# Mutating an antibody Fv against a Brevibacterium protein

The target is an alcohol dehydrogenase-like C-terminal domain-containing protein from Brevibacterium.

Target sequence: MAGTASIGLVREAALRPGETIVVGSASGAVGTAIVRLAAVMGARVVAGASTGDEHWVSDCGADLVIDKHAPDYYMQVERAAPRGVDVWWDASGDDDFEKSVPLLAHGARVIVMAGMQSSPRVPINQLYTRDASVLGFAISNASAADLAEAAKVINQMLATGRLKGRVGATFHLAEAADAHRALEAGGVYGRLLIVP

Starting Fv, numbered sequentially along each chain: VH: QVQLQQPGAELVQPGTSVRLSCKASGYTDTSRFMHWVKQRPGQGLEWIGEISLVTDNTNYNEKFKTKATLTVDKSSSTAYMQLSSLTSEDSAVYYCTRGSPRELAFAYWGQGTLVTVSA VL: DIQMTQSPASLSASVGETVTITCRASGNIKGDFAWYQQKQGKSPQLLVYNVDDLEDGVPSRFSGSESGTQYSLKINSLQPEDFGSYYCQHSDFFTWTFGSGTKLELK

Structure prediction before any mutation:
């Protein structure tokens, strides 16, 4: 999961410190990895999560957690992102582009990686007038160079203690399961720190 | 720089409605939201609500939910607040205000419109 | 909702004195905490945001601080132009709440 988050945030989104990212479905394995990495990269993190997961996602580093099933979810996101959203990544593939695209900042990047049965309508006029991009990737297509760069980013963050400083209490049982699933996927993302 | 222009004064009769305007101009790297604040003579500041200049989404202080209606004309970059069923309690200065890109706090203020509800 | 109790309601001081205005929050603050100055007949002006960051152009004699749920604005070495009203504000992404204000009068 860490390699997926690194490639999506570094290669595709080119997330910068101070930008606002929306992480949809932040309770899942990919979502929590995105939240952690985005927070360490200095982004302002707005997370969409299932009811009951707010504390877990907040502990991962989200600045605000919004119930993704709230009927006014997208309105709450807009209020949480008063400058607009620079990076939008919903790993579930359930994003409603007619509602999310108007919330994008100029030059925003939307990351898509799921939704095998999804064919959402994209409001083209609102997309290009913001100079925004919709970018897809699959981790299985990542090159050895791409995976090495992701591992380098993670190792730099571990070496500076940034993940360790915030993460010492957040790598509990669920995080160990996430790290284990990443290893089972056959990707070697460098060293992952699992704390007891 | 952002400038927020408001008319100086409105004299209105009880029981009527008034529509206050706030025209935004200047550099627009600011919050997407326009906020409105009420101040009665000799009293403090009350937040009324906000409207997105991009989506028209609104959010109101519950106290003002039936008193104020916020709208925006995107083509002229003008926000409006309509106050309904006016009483003497509505006599006040009304400010429009916006945050800067970095903070929630209100960095940019209009000069305010004095609404006087005549007896 | 977070309630803000601002004190004192009024304060008289001489030029050169140091004064402190406080706001107490009813609970833990999420989001931004700010201070505004309002001179007679003028719009409010932002002084301090994020508890202790000075807005551009605000003199360094102003400073903000926090201790638990108490927030303070300190004005060192008062100048004649510092008289007026001061308001604290808590803000989050959904609500903005002002304190009741402090009128600072110069002797």
């Amino acid at each position: 999961m860490a390699g997926t988050a690194s490639i999506g945030l570094v290669r595709e989104a080119a997330l910068r410190p101070g930008e606002t990212i929306v992480v949809g479905s932040a309770s899942g394995a990919v979502g929590t990895a995105i939240v952690r990495l985005a927070a360490v990269m200095g982004a302002r993190v707005v997370a969409g999560a299932s009811t009951g997961d707010e504390h877990w996602v907040s502990d991962c580093g989200a600045d605000l957690v919004i119930d993704k099933h709230a009927p006014d979810y997208y309105m709450q996101v807009e209020r949480a992102a008063p400058r607009g959203v620079d990076v939008w990544w919903d790993a579930s593939g359930d994003d409603d582009f007619e509602k999310s695209v108007p919330l994008l900042a100029h030059g925003a990047r939307v990351i898509v990686m799921a939704g095998m049965q999804s064919s959402p309508r994209v409001p083209i006029n609102q997309l290009y007038t913001r100079d925004a991009s919709v970018l897809g990737f699959a981790i299985s297509n990542a090159s050895a160079a791409d995976l090495a760069e992701a591992a380098k980013v993670i190792n730099q963050m571990l070496a500076t203690g940034r993940l360790k400083g915030r993460v010492g209490a957040t790598f509990h049982l669920a995080e160990a399961a996430d790290a284990h699933r990443a290893l089972e996927a056959g990707g070697v993302y460098g060293r992952l720190l699992i704390v007891p | 720089q952002v400038q927020l222009q408001q008319p100086g004064a409105e004299l209105v009769q009880p029981g009527t409605s008034v529509r206050l305007s706030c025209k935004a101009s200047g550099y627009t790297d600011t919050s997407r939201f326009m906020h409105w604040v009420k101040q009665r003579p000799g009293q403090g500041l009350e937040w009324i609500g906000e409207i997105s200049l991009v989506t028209d989404n609104t959010n109101y202080n519950e106290k003002f939910k039936t008193k104020a209606t916020l709208t925006v004309d995107k083509s002229s970059s003008t926000a409006y607040m309509q106050l309904s069923s006016l009483t003497s309690e509505d006599s006040a200065v009304y400010y429009c205000t916006r945050g800067s890109p970095r903070e929630l706090a209100f960095a940019y203020w209009g000069q305010g419109t004095l609404v006087t509800v005549s007896a | 909702d977070i309630q803000m109790t601002q004190s004192p309601a009024s304060l008289s001081a001489s030029v050169g004195e140091t004064v402190t205005i406080t706001c107490r929050a009813s609970g833990n603050i999420k989001g931004d905490f700010a201070w505004y100055q309002q001179k007679q007949g003028k719009s409010p002006q932002l002084l301090v945001y994020n508890v202790d960051d000075l807005e551009d152009g605000v003199p360094s004699r102003f400073s903000g601080s926090e201790s638990g749920t108490q927030y303070s604005l300190k004005i060192n070495s008062l100048q004649p132009e510092d008289f007026g009203s001061y308001y604290c504000q808590h803000s989050d992404f959904f609500t903005w709440t002002f304190g009741s204000g402090t009128k600072l009068e110069l002797k």

The structures and binding effects described here come from computation and have not been measured.

## 1. VH N57T

In silico, the affinity of VH N57T declines relative to the starting design, which remains the current lead.

VH N57, in CDR-H2, lies against target M75 and hydrogen-bonds to target E78, both in a helix. The mutant cannot be placed on the target with confidence, so its contacts are unknown. Threonine can also donate a hydrogen bond, but it is shorter and branches close to the backbone, so it may struggle to reach both partners.

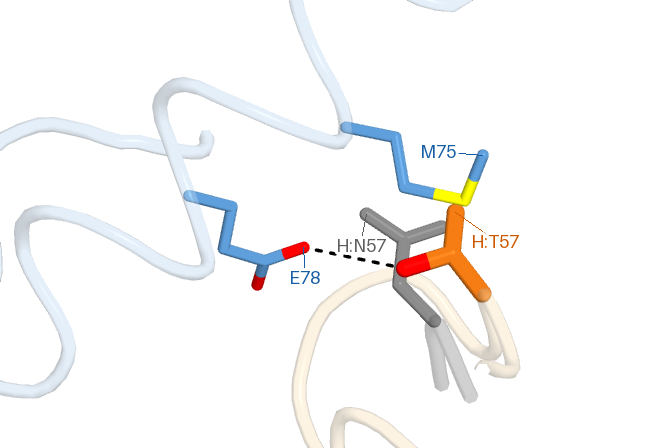
VH N57T with target M75 and E78, showing the old side chain in gray, the new one in orange and target residues in blue. Dashes in these pictures mark polar contacts in a single prediction; the discussion ignores those that don't recur across predictions.

## 2. VH V54A + VL F94Y

The predicted effect of VH V54A + VL F94Y on affinity is detrimental, and neither mutation is kept.

VH V54, in CDR-H2, only grazes target E78, P102 and R130. VL F94, in CDR-L3, rests on target L64, Q76 and R79. Alanine removes a little nonpolar surface, while tyrosine adds a hydroxyl that needs room and a hydrogen-bond partner. Either could be costly, but the mutant has no reliable bound model and the changes are not tested separately.

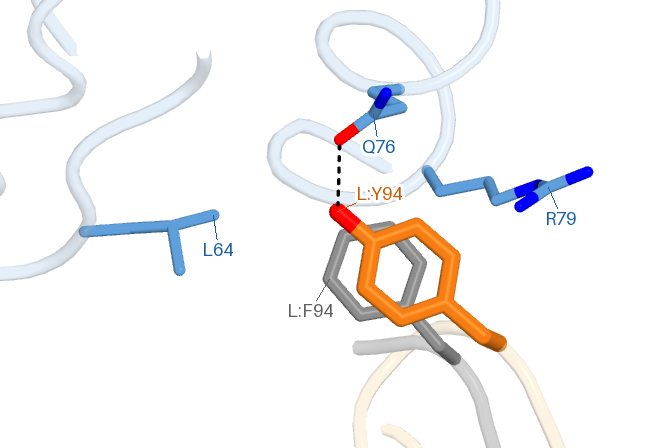
VL F94Y with target L64, Q76 and R79.

## 3. VH T55R

The modelled interaction of VH T55R loses a great deal of strength against the current lead, so threonine stays.

VH T55, in CDR-H2, both touches target E78 and hydrogen-bonds to it. Arginine could in principle form a salt bridge with that glutamate, but no dependable binding geometry emerges. A likely explanation is that a site suited to a short hydroxyl side chain cannot accommodate a long one, even with a complementary charge.

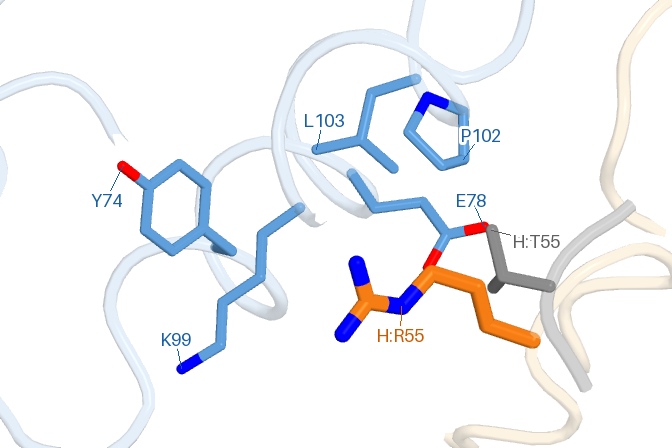
VH T55R with target Y74, E78, K99, P102 and L103.

## 4. VH R32K + VH N57D

Evaluating VH R32K + VH N57D suggests much poorer binding to the target, and the pair is dropped.

VH R32, in CDR-H1, does several jobs. It forms a salt bridge with target E78, lies against E78, P82 and L103, and hydrogen-bonds to the backbone of target P102 and L103. Its own backbone also bonds to that of target P82. It does all this despite the like charge of target R130 nearby.

The mutant's placement is uncertain, so we reason from chemistry. Lysine keeps the charge but lacks arginine's broad array of hydrogen-bond donors. Aspartate at VH 57 replaces a donor to target E78 with a repelling negative charge. Both are plausible causes, and this mutant cannot separate them.

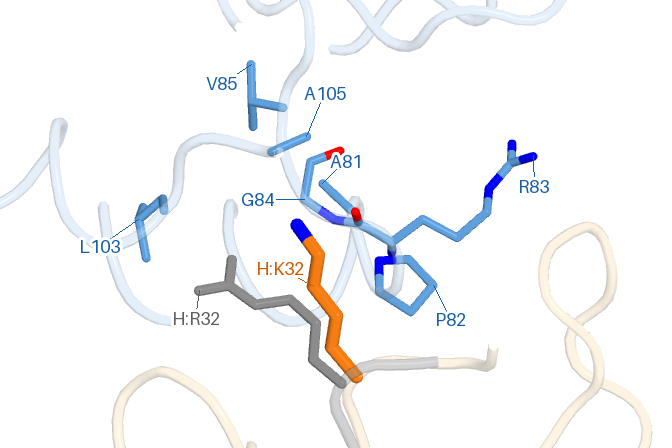
VH R32K, laid onto the earlier design's pose, with target A81, P82, R83, G84, V85, L103 and A105.

## 5. VH R32M

For VH R32M, the computed binding verdict is strongly unfavorable, and arginine is retained.

Here position 32 changes alone, and again no trustworthy complex results. Methionine is long and flexible and might preserve some packing, but it cannot supply the salt bridge to target E78 or the side-chain hydrogen bonds to the target backbone. We infer that arginine's polar head matters, which is also consistent with the lysine-containing mutant.

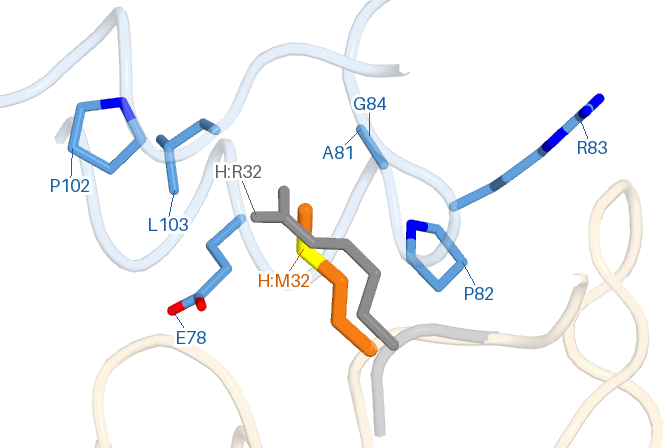
VH R32M with target E78, A81, P82, R83, G84, P102 and L103.

## 6. VH R102Y

In silico, VH R102Y has lower affinity than the current lead and is set aside.

VH R102, in CDR-H3, makes no persistent contact with the target, and the tyrosine mutant has no well-defined bound position. The contacts therefore do not explain this result. An indirect effect on loop shape or overall charge is possible.

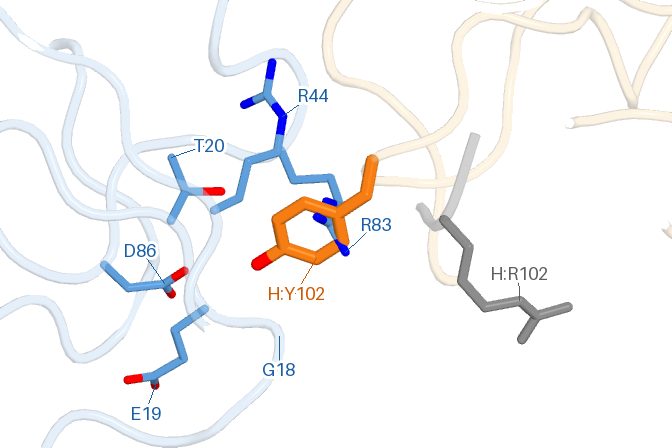
VH R102Y, laid onto the earlier design's pose, with target G18, E19, T20, R44, R83 and D86.

## 7. VH F33Y

The expected effect of VH F33Y on affinity is severely detrimental, leaving the current lead unchanged.

VH F33, in CDR-H1, sits against target E78, R79 and P82, where a helix gives way to a loop. A phenyl ring suits proline and the nonpolar stems of charged side chains. Tyrosine adds only a hydroxyl, yet the mutant cannot be positioned reliably. The site may be too snug, or too poor in available hydrogen-bond partners, for a polar addition.

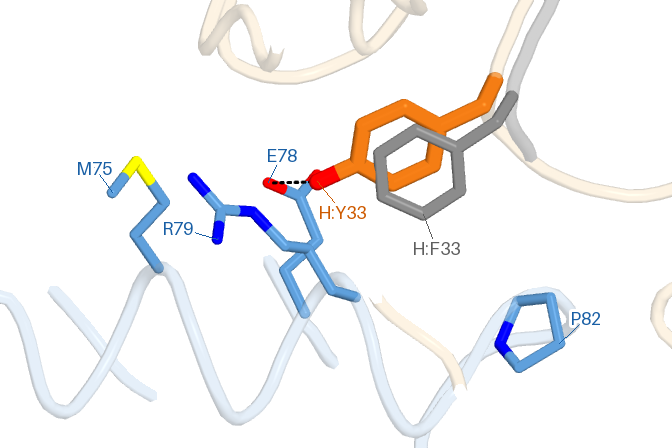
VH F33Y with target M75, E78, R79 and P82.

## 8. VH S31N + VH T58L

The interaction made by VH S31N + VH T58L is predicted to gain strength over the current lead. This mutant becomes the lead, and both mutations carry forward.

In CDR-H1, VH S31 only brushes target P82, whereas the larger asparagine settles against it. In CDR-H2, VH 58 makes marginal contact with target M75 and R79 as either threonine or leucine. The closer fit at P82 is the visible difference, but leucine could act through the shape of its loop, so neither mutation can take the credit alone.

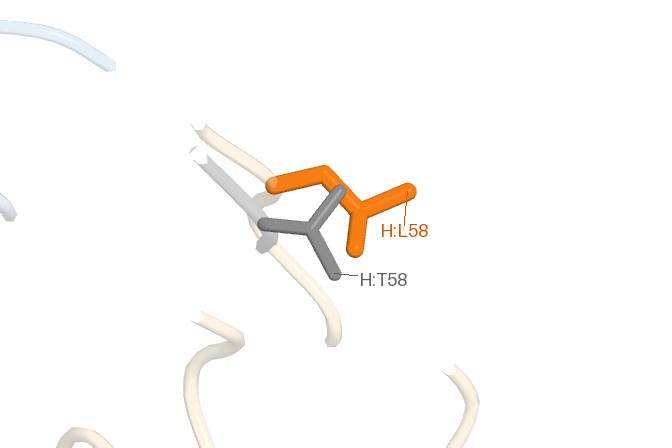
VH T58L, with no target residue close enough to be drawn.

## 9. VH G99I

Modelling VH G99I suggests better binding to the target, and it is added to the current lead.

VH G99, in CDR-H3, has no side chain and no lasting target contact. Isoleucine reaches target P82, joining VH R32 and F33 around that proline. The gain probably comes from covering more of the nonpolar ring, and replacing glycine may also stiffen the binder's loop.

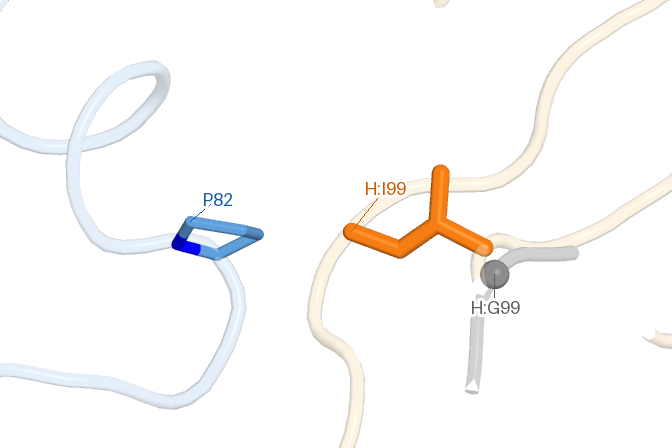
VH G99I with target P82.

## 10. VH N31M

For VH N31M, the predicted binding verdict is roughly neutral, so asparagine stays.

In the current lead, which now includes VH I99, VH N31 only skims target P82. Methionine makes no consistent target contact, and a hydrogen bond from the backbone of VH P101 to target R83 also disappears. That these losses cost so little suggests that position 31 is peripheral in this design.

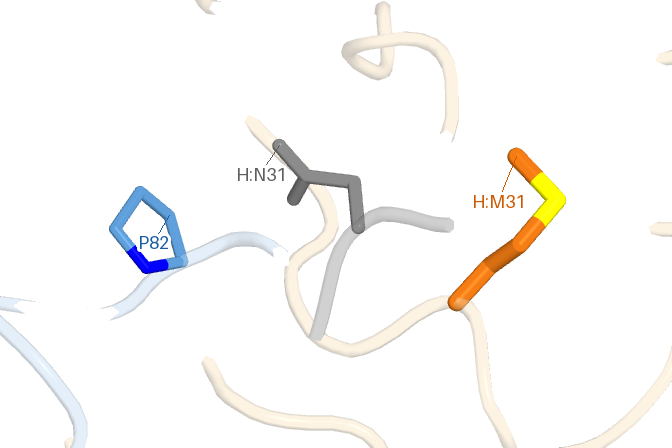
VH N31M with target P82.

## 11. VH F33E

In silico, the affinity of VH F33E falls far below that of the current lead, and the mutation is rejected.

Glutamate might pair with target R79, but it also brings a negative charge near target E78 and gives up the ring that covers both residues and P82. No credible bound arrangement is found. As with tyrosine, the likely problem is polarity at a site that favors a nonpolar surface.

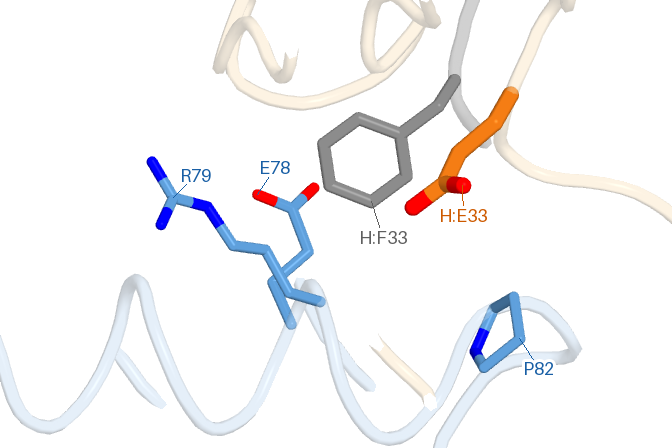
VH F33E with target E78, R79 and P82.

## 12. VH F33R

The computed effect of VH F33R on affinity is highly detrimental, and phenylalanine remains.

Reversing the charge offers a possible partner for target E78 but risks repulsion from target R79, and the binding mode is again unresolved. Tyrosine, glutamate and arginine all fare badly here. Together they suggest that the site depends on the shape and nonpolar character of phenylalanine, even though two of its target neighbors are charged.

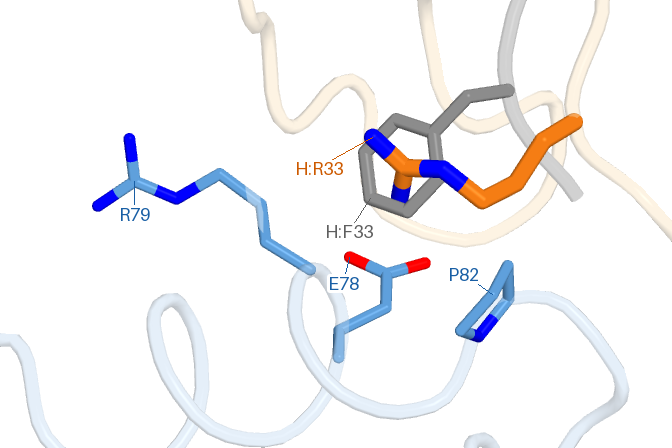
VH F33R with target E78, R79 and P82.

## 13. VH L104D

The modelled interaction of VH L104D is stronger than that of the current lead, so this mutant takes its place.

VH L104, in CDR-H3, makes only glancing contact with target P82. Aspartate instead forms salt bridges with target R44, on a strand, and target R83, in a loop. The backbone hydrogen bond to R83 shifts from VH P101 to VH E103, and VL F93 loses its contact with target A80.

The new charge pairing appears to outweigh that loss. Compare VH F33E, where an acid displaces a well-packed ring. Here it replaces a leucine that contributes little contact, and it finds basic partners.

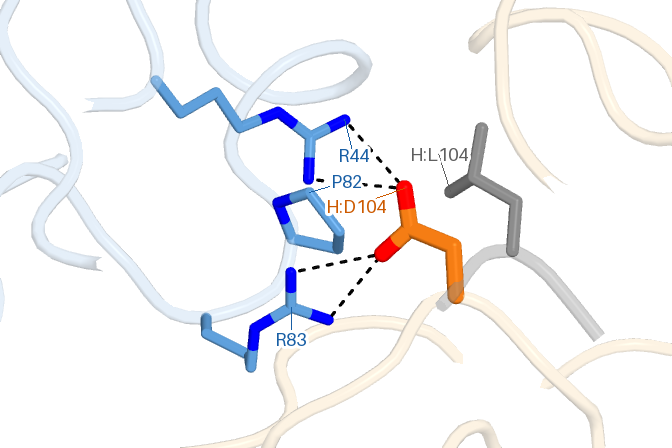
VH L104D with target R44, P82 and R83.

## 14. VL F93K

The calculations for VL F93K suggest far poorer binding to the target, and the current lead stands.

VL F93, in CDR-L3, lies against target R44 and L64. Lysine makes only faint contact with target R44 and R79, so the likely costs are lost aromatic packing and a positive charge near arginines.

The change also spreads to VH. There, N57 loses a hydrogen bond to the backbone of target M75, I99 leaves target P82, and the E103 backbone loses its bond to target R83. VH N31 gains packing on target P82 and VH R32 bonds to the backbone of target L104, but these gains evidently do not compensate.

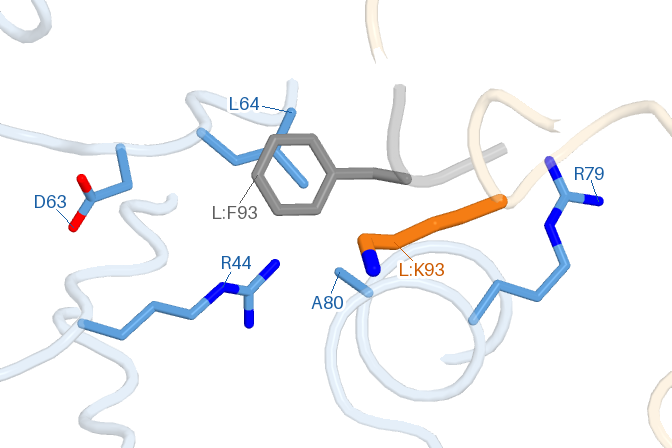
VL F93K with target R44, D63, L64, R79 and A80.

## 15. VH T30S + VH S52R

For VH T30S + VH S52R, the expected binding verdict is very unfavorable, and neither mutation is adopted.

VH T30, in CDR-H1, lightly touches target P82, R83 and G84, and serine removes just a methyl group. VH S52, in CDR-H2, hydrogen-bonds to target E78, and arginine is far bulkier. Crowding around E78, as proposed for VH T55R, is a reasonable guess. It stays a guess because the mutant has no convincing bound structure and both positions change together.

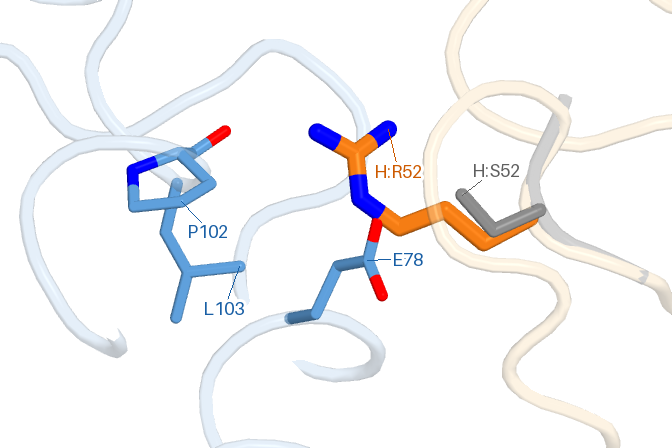
VH S52R, laid onto the earlier design's pose, with target E78, P102 and L103.

## The resulting design

The best design carries VH S31N + T58L + G99I + L104D, with VL unchanged. It is predicted to bind far better than the start, although confidence in its modelled interface is only moderate.

Final sequence: VH: QVQLQQPGAELVQPGTSVRLSCKASGYTDTNRFMHWVKQRPGQGLEWIGEISLVTDNLNYNEKFKTKATLTVDKSSSTAYMQLSSLTSEDSAVYYCTRISPREDAFAYWGQGTLVTVSA VL: DIQMTQSPASLSASVGETVTITCRASGNIKGDFAWYQQKQGKSPQLLVYNVDDLEDGVPSRFSGSESGTQYSLKINSLQPEDFGSYYCQHSDFFTWTFGSGTKLELK

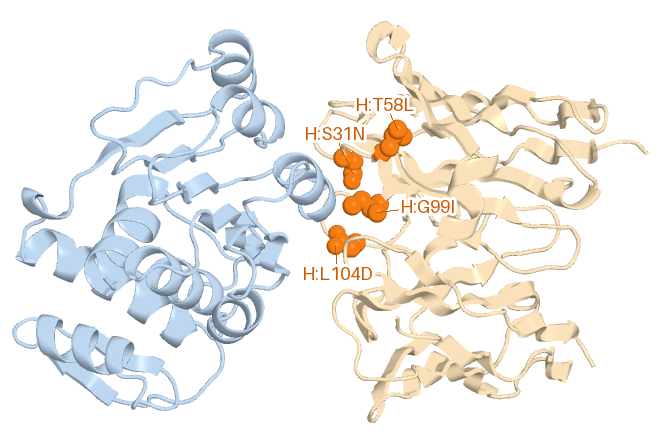
The whole final complex, with the target in pale blue, the binder in pale orange and side chains that differ from the start as orange spheres.

## What this target wants from a binder

The predictions favor surrounding target E78 with hydrogen-bond donors: arginine at VH 32, which also supplies a salt bridge, and the short polar side chains of VH S52, T55 and N57. On neighboring target R79, VH N59 adds packing and the VH L58 backbone adds a hydrogen bond.

They favor nonpolar cover for target P82 from VH F33 and I99, and aromatic rings at VL 93 and 94 against target L64 and the adjacent arginines. For target R44 and R83, they favor an acid at VH 104. VH 31 appears more tolerant.

The changes predicted to weaken binding include polar or charged replacements for VH F33, lysine at VL 93, arginine at VH 55, threonine at VH 57 and loss of VH R32. Even VH R102 is better kept than changed to tyrosine, for reasons that remain unclear. Overall, the predictions favor preserving the close-fitting core and adding complementary contacts from underused positions in CDR-H3.